The target was a histidine phosphatase family protein, of which the sequence used here may represent a single domain. Its binding site combined a helical surface bearing aromatic and charged side chains with neighboring loops and an arginine on a strand.

Target sequence: MKVNVFLLRHAKVDGAAALYGHTDVGVKAEQNNQALQALLSESLNVSRVISSPLSRCMNLAKPFSEQSGIELSIEPAFAEMDFGDYDGVPFDRMSKKEWQTLEPFWSTPATCQLPNAETLDDFHLRVSKAWQQLIQTNQHTLLVCHGGVIRQILADVLGLDWRNPKLYAALAIGNATVTHLQFDSRYPMMINVKVIGQPIASFTLMG

The starting binder was a helical miniprotein of 76 residues: RSLTPAEYVAKAFRAFRRYRRRGGGASADEIEDLKNLIKAVVFFLDFDDVMEALEELKDEPDFKAFVDRLRRMRRR

Folding the sequences together gives this model.
């Protein structure tokens, strides 16, 4: 049996220019409402919804579950990377010293330690473990989560180096977009990437 | 009040235009500030937010030069 997994990145953040990991920032209501209506009108043949606990994901996952009748579960392991002391801090308020501390993160994220932040290694480990548990259930799944999480999952599926900064800088995963993964239940470790980052509003039929 | 992503990109663009108009008279602090603005636009802002902001700036003088500057930084 073909098993479908849809990775949905939350709608556009409504906030200052900043790194948003654990900071529980809201979303632009118009894009979130459009995504919800598109999900409800599509015949996504999913048997469950899994969501990051952060409100920018729950603002879509919860009303979708309530209106579709599809069961929702919350998985903390799919929360975005915690950027610690830099999480939610507007870029226009950073001092020159703070910029110097942040700068290595974009070029060498695997070796950069931001104060009180999660390491990239720990982020990778928690996402990878939760992803393996998800696919082992052989359930048609909608996962509502974040750009960093989706990139980690794609790196796992495609055998990419999750330490490579280009995975985060060059692989475009837009807000309110779907990444479609599919596997045969007899061979769950042979996962095909069907679509990367397609806007949900233009998403058409998986059958 | 802190800047939205679109306002941040516009700030980077205005700083870039001032730098170009000076023709080499910028202070070390001004150059460092411009570099930090460009790095944030290229590496830390969401790509779709940047593209939307650039669309609003596309008819401004020096726009092509600004995009070329962003592309050079992004390709590294």

In the starting complex, the binder's N-terminal loop and first helix lay against target A17 and the stretch from P90 to R93. Its second helix covered target F91, W99 and W106, while acidic residues just beyond that helix paired with target R9 and K12. All structures and binding outcomes described here were computed rather than measured. Each design introduced one mutation into the running best and was compared with it.

Design 1 introduced P5N, and predicted affinity decreased sharply. In the binder's first helix, P5 had packed against target A17, whereas the asparagine variant could not be placed reliably on the target. Proline offers a compact nonpolar surface and restrains the backbone at the start of a helix, so losing either property may have been responsible. The mutation was discarded.

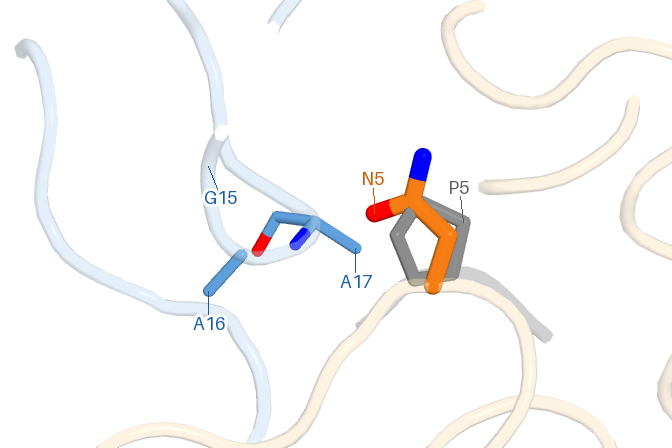
P5N near target G15, A16 and A17, with the old side chain in gray, the new one in orange and target residues in blue. In every panel, a dashed line is a polar contact in that particular model; the text goes by what most predictions agree on, which may be fewer bonds.

In design 2, S2K had a strongly negative predicted effect. S2, in the binder's N-terminal loop, had rested against target P90 and formed a hydrogen bond with target R93. With lysine, no dependable binding arrangement emerged. A long, positively charged side chain was plausibly a poor substitute for a small hydroxyl group beside an arginine. The starting binder remained the running best.

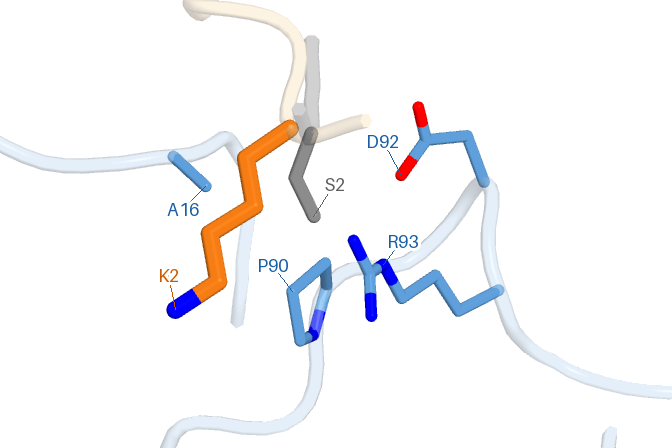
S2K shown with target A16, P90, D92 and R93.

Design 3 carried N36Y, which increased predicted affinity. From the binder's second helix, N36 had packed against target W99. Tyrosine preserved that contact and also reached target E103. Its larger ring probably covered more of the surface beside the tryptophan, while its hydroxyl group suited the polar surroundings of the glutamate. N36Y was carried forward in the new running best.

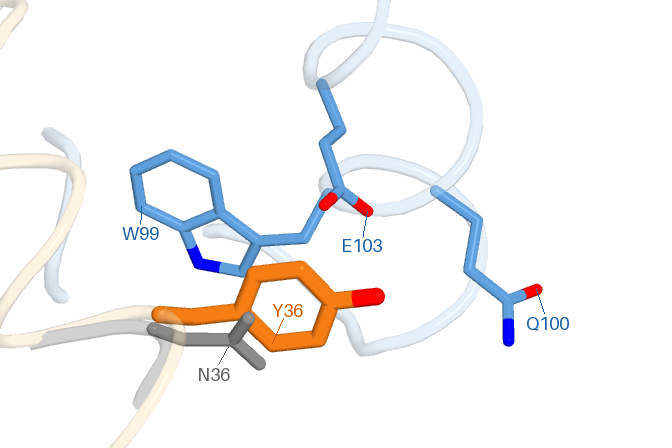
N36Y shown with target W99, Q100 and E103.

Predicted affinity was essentially unchanged by T4S in design 4. Threonine and serine at this position in the binder's N-terminal loop both made only glancing contact with target G15, A16 and A17. The mutation retained the hydroxyl and removed a methyl group that apparently contributed little. It was not adopted.

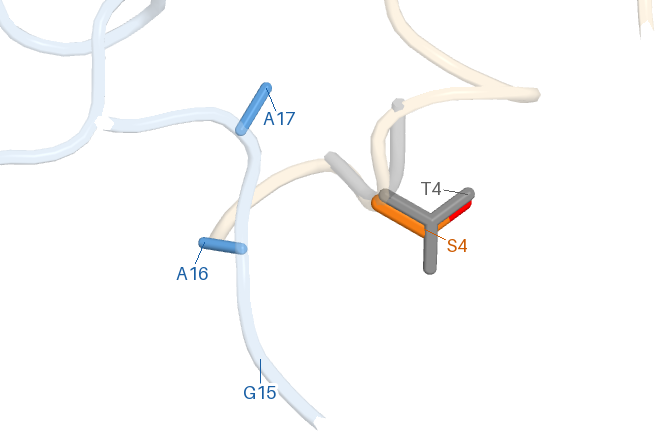
T4S shown with target G15, A16 and A17.

Design 5 tested R74L, with a neutral predicted effect. R74, in the binder's fourth helix, had donated a hydrogen bond to the backbone of target A169. The leucine side chain could not form that bond and only grazed A169, but binder F43 gained packing against the same residue. Either the hydrogen bond was worth little or the new packing offset its loss. The running best kept R74.

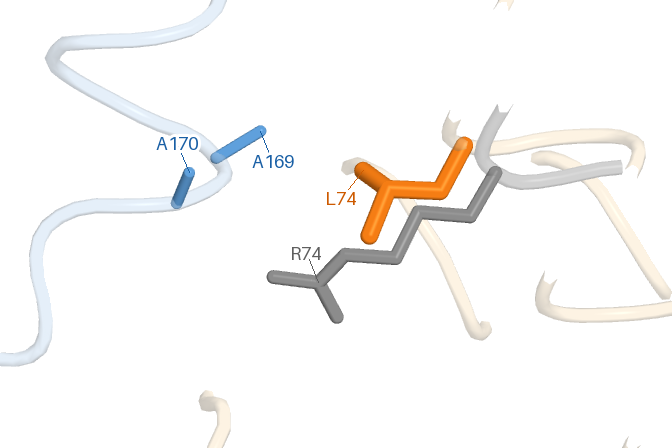
R74L shown with target A169 and A170.

With Y36P in design 6, predicted affinity decreased. Proline still packed against target W99 but lacked the tyrosine's contact with target E103, as had the original asparagine. This was consistent with a preference for a larger side chain at binder position 36. Proline also lacks the backbone amide hydrogen needed within a helix and may have distorted the second helix. Y36 was retained.

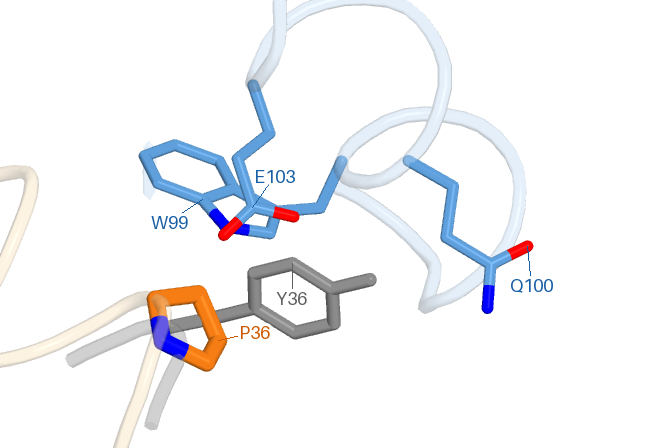
Y36P shown with target W99, Q100 and E103.

Design 7 introduced F43Y and left predicted affinity about the same. Both aromatic side chains packed against target W106 from the binder's second helix. The shared ring presumably supplied the interaction, with the added hydroxyl bringing neither an evident benefit nor a penalty. The running best was unchanged.

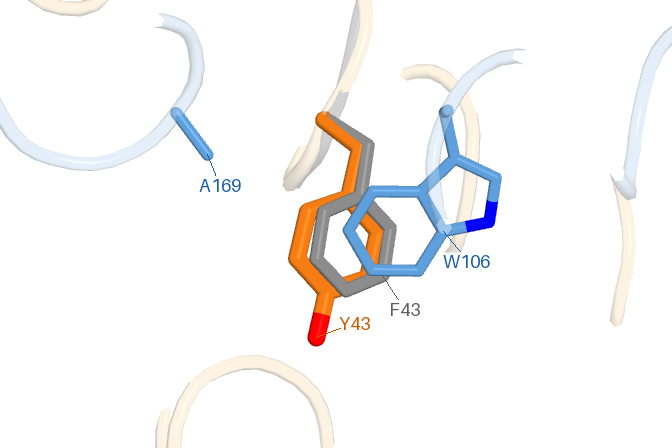
F43Y shown with target W106 and A169.

The predicted effect of L45Y, in design 8, was strongly negative. L45 sat in the loop between the binder's second and third helices and packed against target A17 and F91. Tyrosine, although larger, merely brushed target A17, A18 and F91. The branched aliphatic side chain seems to have fitted a space that a long, flat ring with a polar tip could not occupy as closely. Leucine was kept.

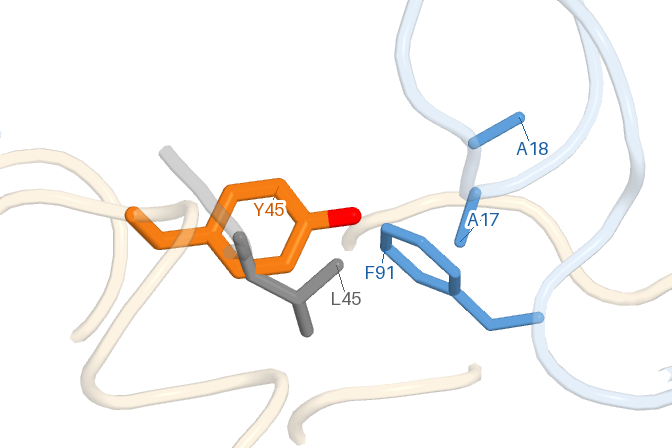
L45Y shown with target A17, A18 and F91.

In design 9, K39A increased predicted affinity. K39, in the binder's second helix, had packed against target E103 and W106 and formed a salt bridge with E103. Alanine kept only the W106 contact. Elsewhere, packing was gained between binder Y36 and target W106 and between binder F43 and target A169, and binder A40 recovered its starting contact with target F91. A salt bridge between binder D29 and target K96 was lost.

A small residue that favors helix formation may have let the second helix settle more closely onto the aromatic surface, outweighing the lost charge pairs. Surface salt bridges often contribute little because water competes for both partners. K39A joined N36Y in the running best.

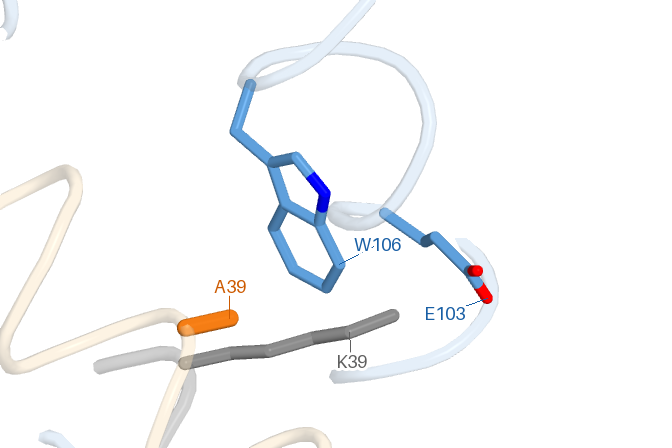
K39A shown with target E103 and W106.

Design 10 carried R75N, which made no appreciable difference to predicted affinity. Neither residue at this position in the binder's fourth helix maintained contact with the target. Packing between binder Y36 and target E103 was lost, suggesting that this contact alone was not decisive once A39 was present. The mutation was not carried forward.

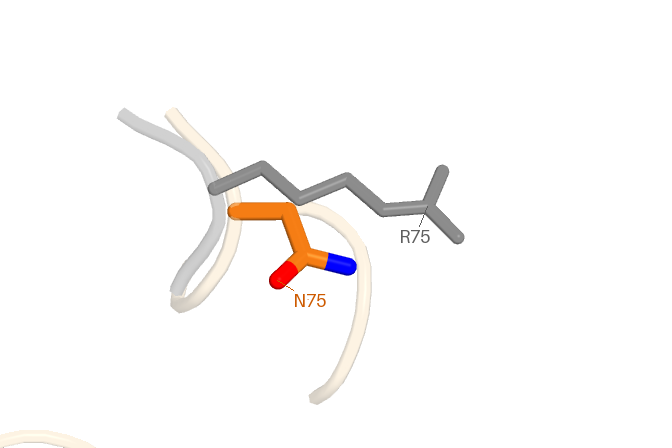
R75N, with no target residue close enough to be drawn.

Design 11 applied T4S to the binder that now contained A39, and the predicted effect was again neutral. Threonine lightly touched target A17, while serine skimmed target G15, A16 and A17. Binder F43 also lost its packing against target A169 without evident cost. As before, the methyl group at binder position 4 appeared dispensable, but its removal offered no advantage and T4 stayed.

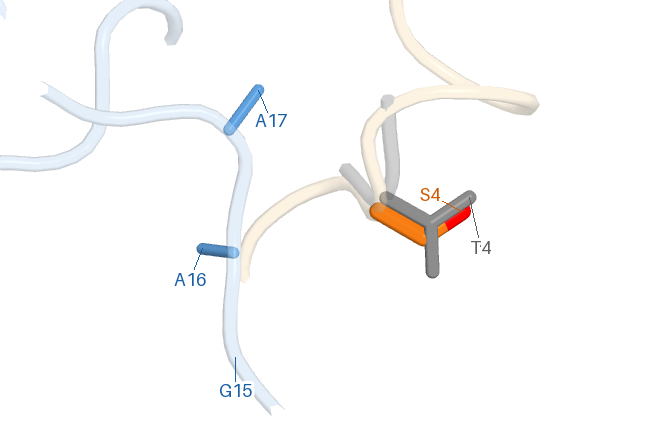
T4S beside target G15, A16 and A17.

P5N recurred in design 12 and produced a large decrease in predicted affinity. Binder P5 had still packed against target A17, and its replacement again left the binding geometry uncertain. The mutations in the second helix therefore did not appear to relieve the dependence on proline in the first. The running best kept P5.

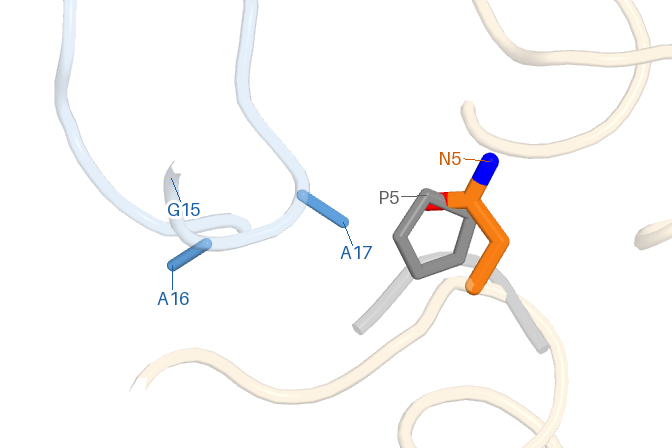
P5N beside target G15, A16 and A17.

When design 13 repeated F43Y, predicted affinity held steady. Binder F43 now packed against target A169 as well as W106, and tyrosine reproduced both contacts. Together with the earlier result, this suggested that either ring suited the position, although no nonaromatic residue was examined there. Phenylalanine was retained.

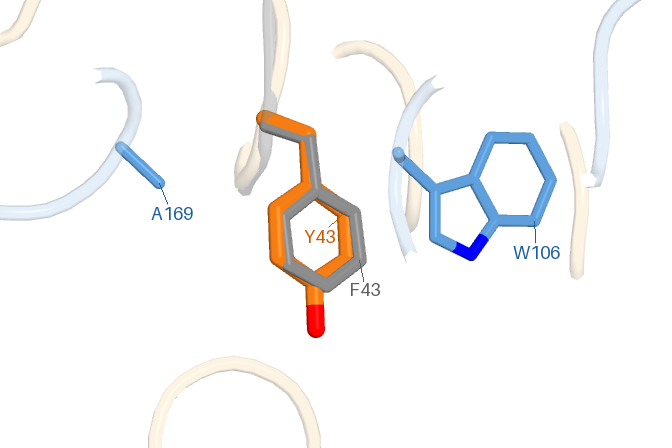
F43Y beside target W106 and A169.

Design 14 introduced R1L, with little change in predicted affinity. At the binder's N-terminus, arginine and leucine each made only marginal contact with target D92 and R93. Packing between binder F47 and target A172 was also lost. The tolerance of a swap from a charged to a nonpolar side chain suggested that position 1, unlike the adjacent S2, contributed little. R1L was not adopted.

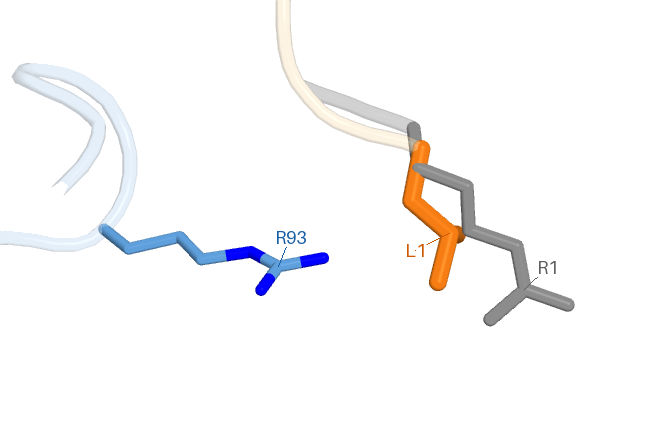
R1L shown with target R93.

For D49A in design 15, the predicted effect was large and negative. D49, in the binder's third helix, had formed a salt bridge with target K12, and the alanine variant yielded no trustworthy model of the complex. The carboxylate may have helped fix the binder's orientation at this side of the site. The contrast with K39A indicated that the value of a salt bridge depended on its setting. D49 was kept.

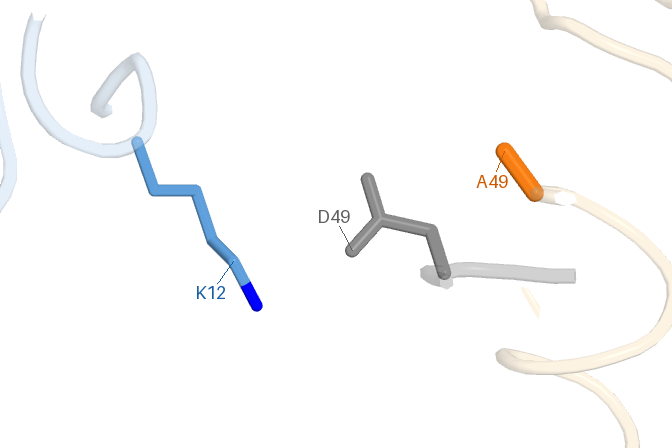
D49A shown with target K12, with the variant superimposed on the earlier design's pose.

Design 16 tested R75W, and predicted affinity remained about the same. Whereas arginine had no persistent partner on the target, tryptophan reached from the binder's fourth helix to pack against target K166. Binder F47 meanwhile lost its packing against target A172. These changes may have cancelled, or both may have been too peripheral to matter. The mutation was not retained.

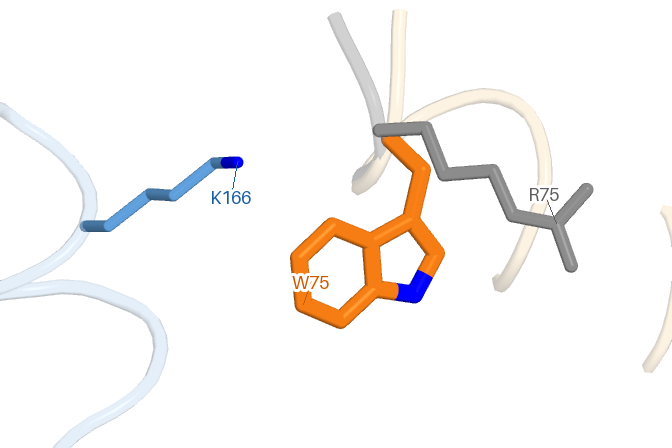
R75W shown with target K166.

The best overall was design 9, which combined N36Y and K39A. Its predicted affinity was much higher than that of the starting binder, and its interface was modelled with confidence.

Final sequence: RSLTPAEYVAKAFRAFRRYRRRGGGASADEIEDLKYLIAAVVFFLDFDDVMEALEELKDEPDFKAFVDRLRRMRRR

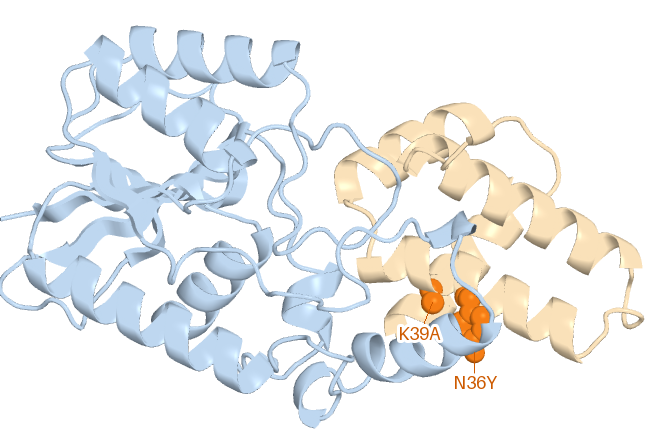
The whole final complex, with the target in pale blue, the binder in pale orange and the side chains changed by N36Y and K39A as orange spheres.

Taken together, the predictions favored a second helix that fitted closely against the target's aromatic surface, with a large aromatic side chain at binder position 36 and a small one at 39. In the final model, Y36 packed against target W99, E103 and W106 and formed a hydrogen bond with E103, while A39 rested on W106. Phenylalanine and tyrosine served equally at binder position 43. Binder A40 contacted target F91 and W99, and binder F44 lay among target L19, F91, W99, L102, F105 and W106. Neither was mutated, so their importance was inferred from structure alone. The same applied to the flanking salt bridges from binder E32 and D33 to target K96, binder K35 to target E103, and binder D46 to target R9.

Beyond that helix, the predictions favored an acidic residue at binder position 49 opposite target K12, leucine at 45 against target A17 and F91, serine at 2 beside target R93, and proline at 5 against target A17. The last two bracketed binder L3, whose backbone formed hydrogen bonds with target A17 and D92. Binder positions 1, 4, 74 and 75 tolerated the substitutions tried without predicted gain. The changes to avoid, according to the predictions, were lysine at 2, asparagine at 5, proline at 36, tyrosine at 45 and removal of the carboxylate at 49.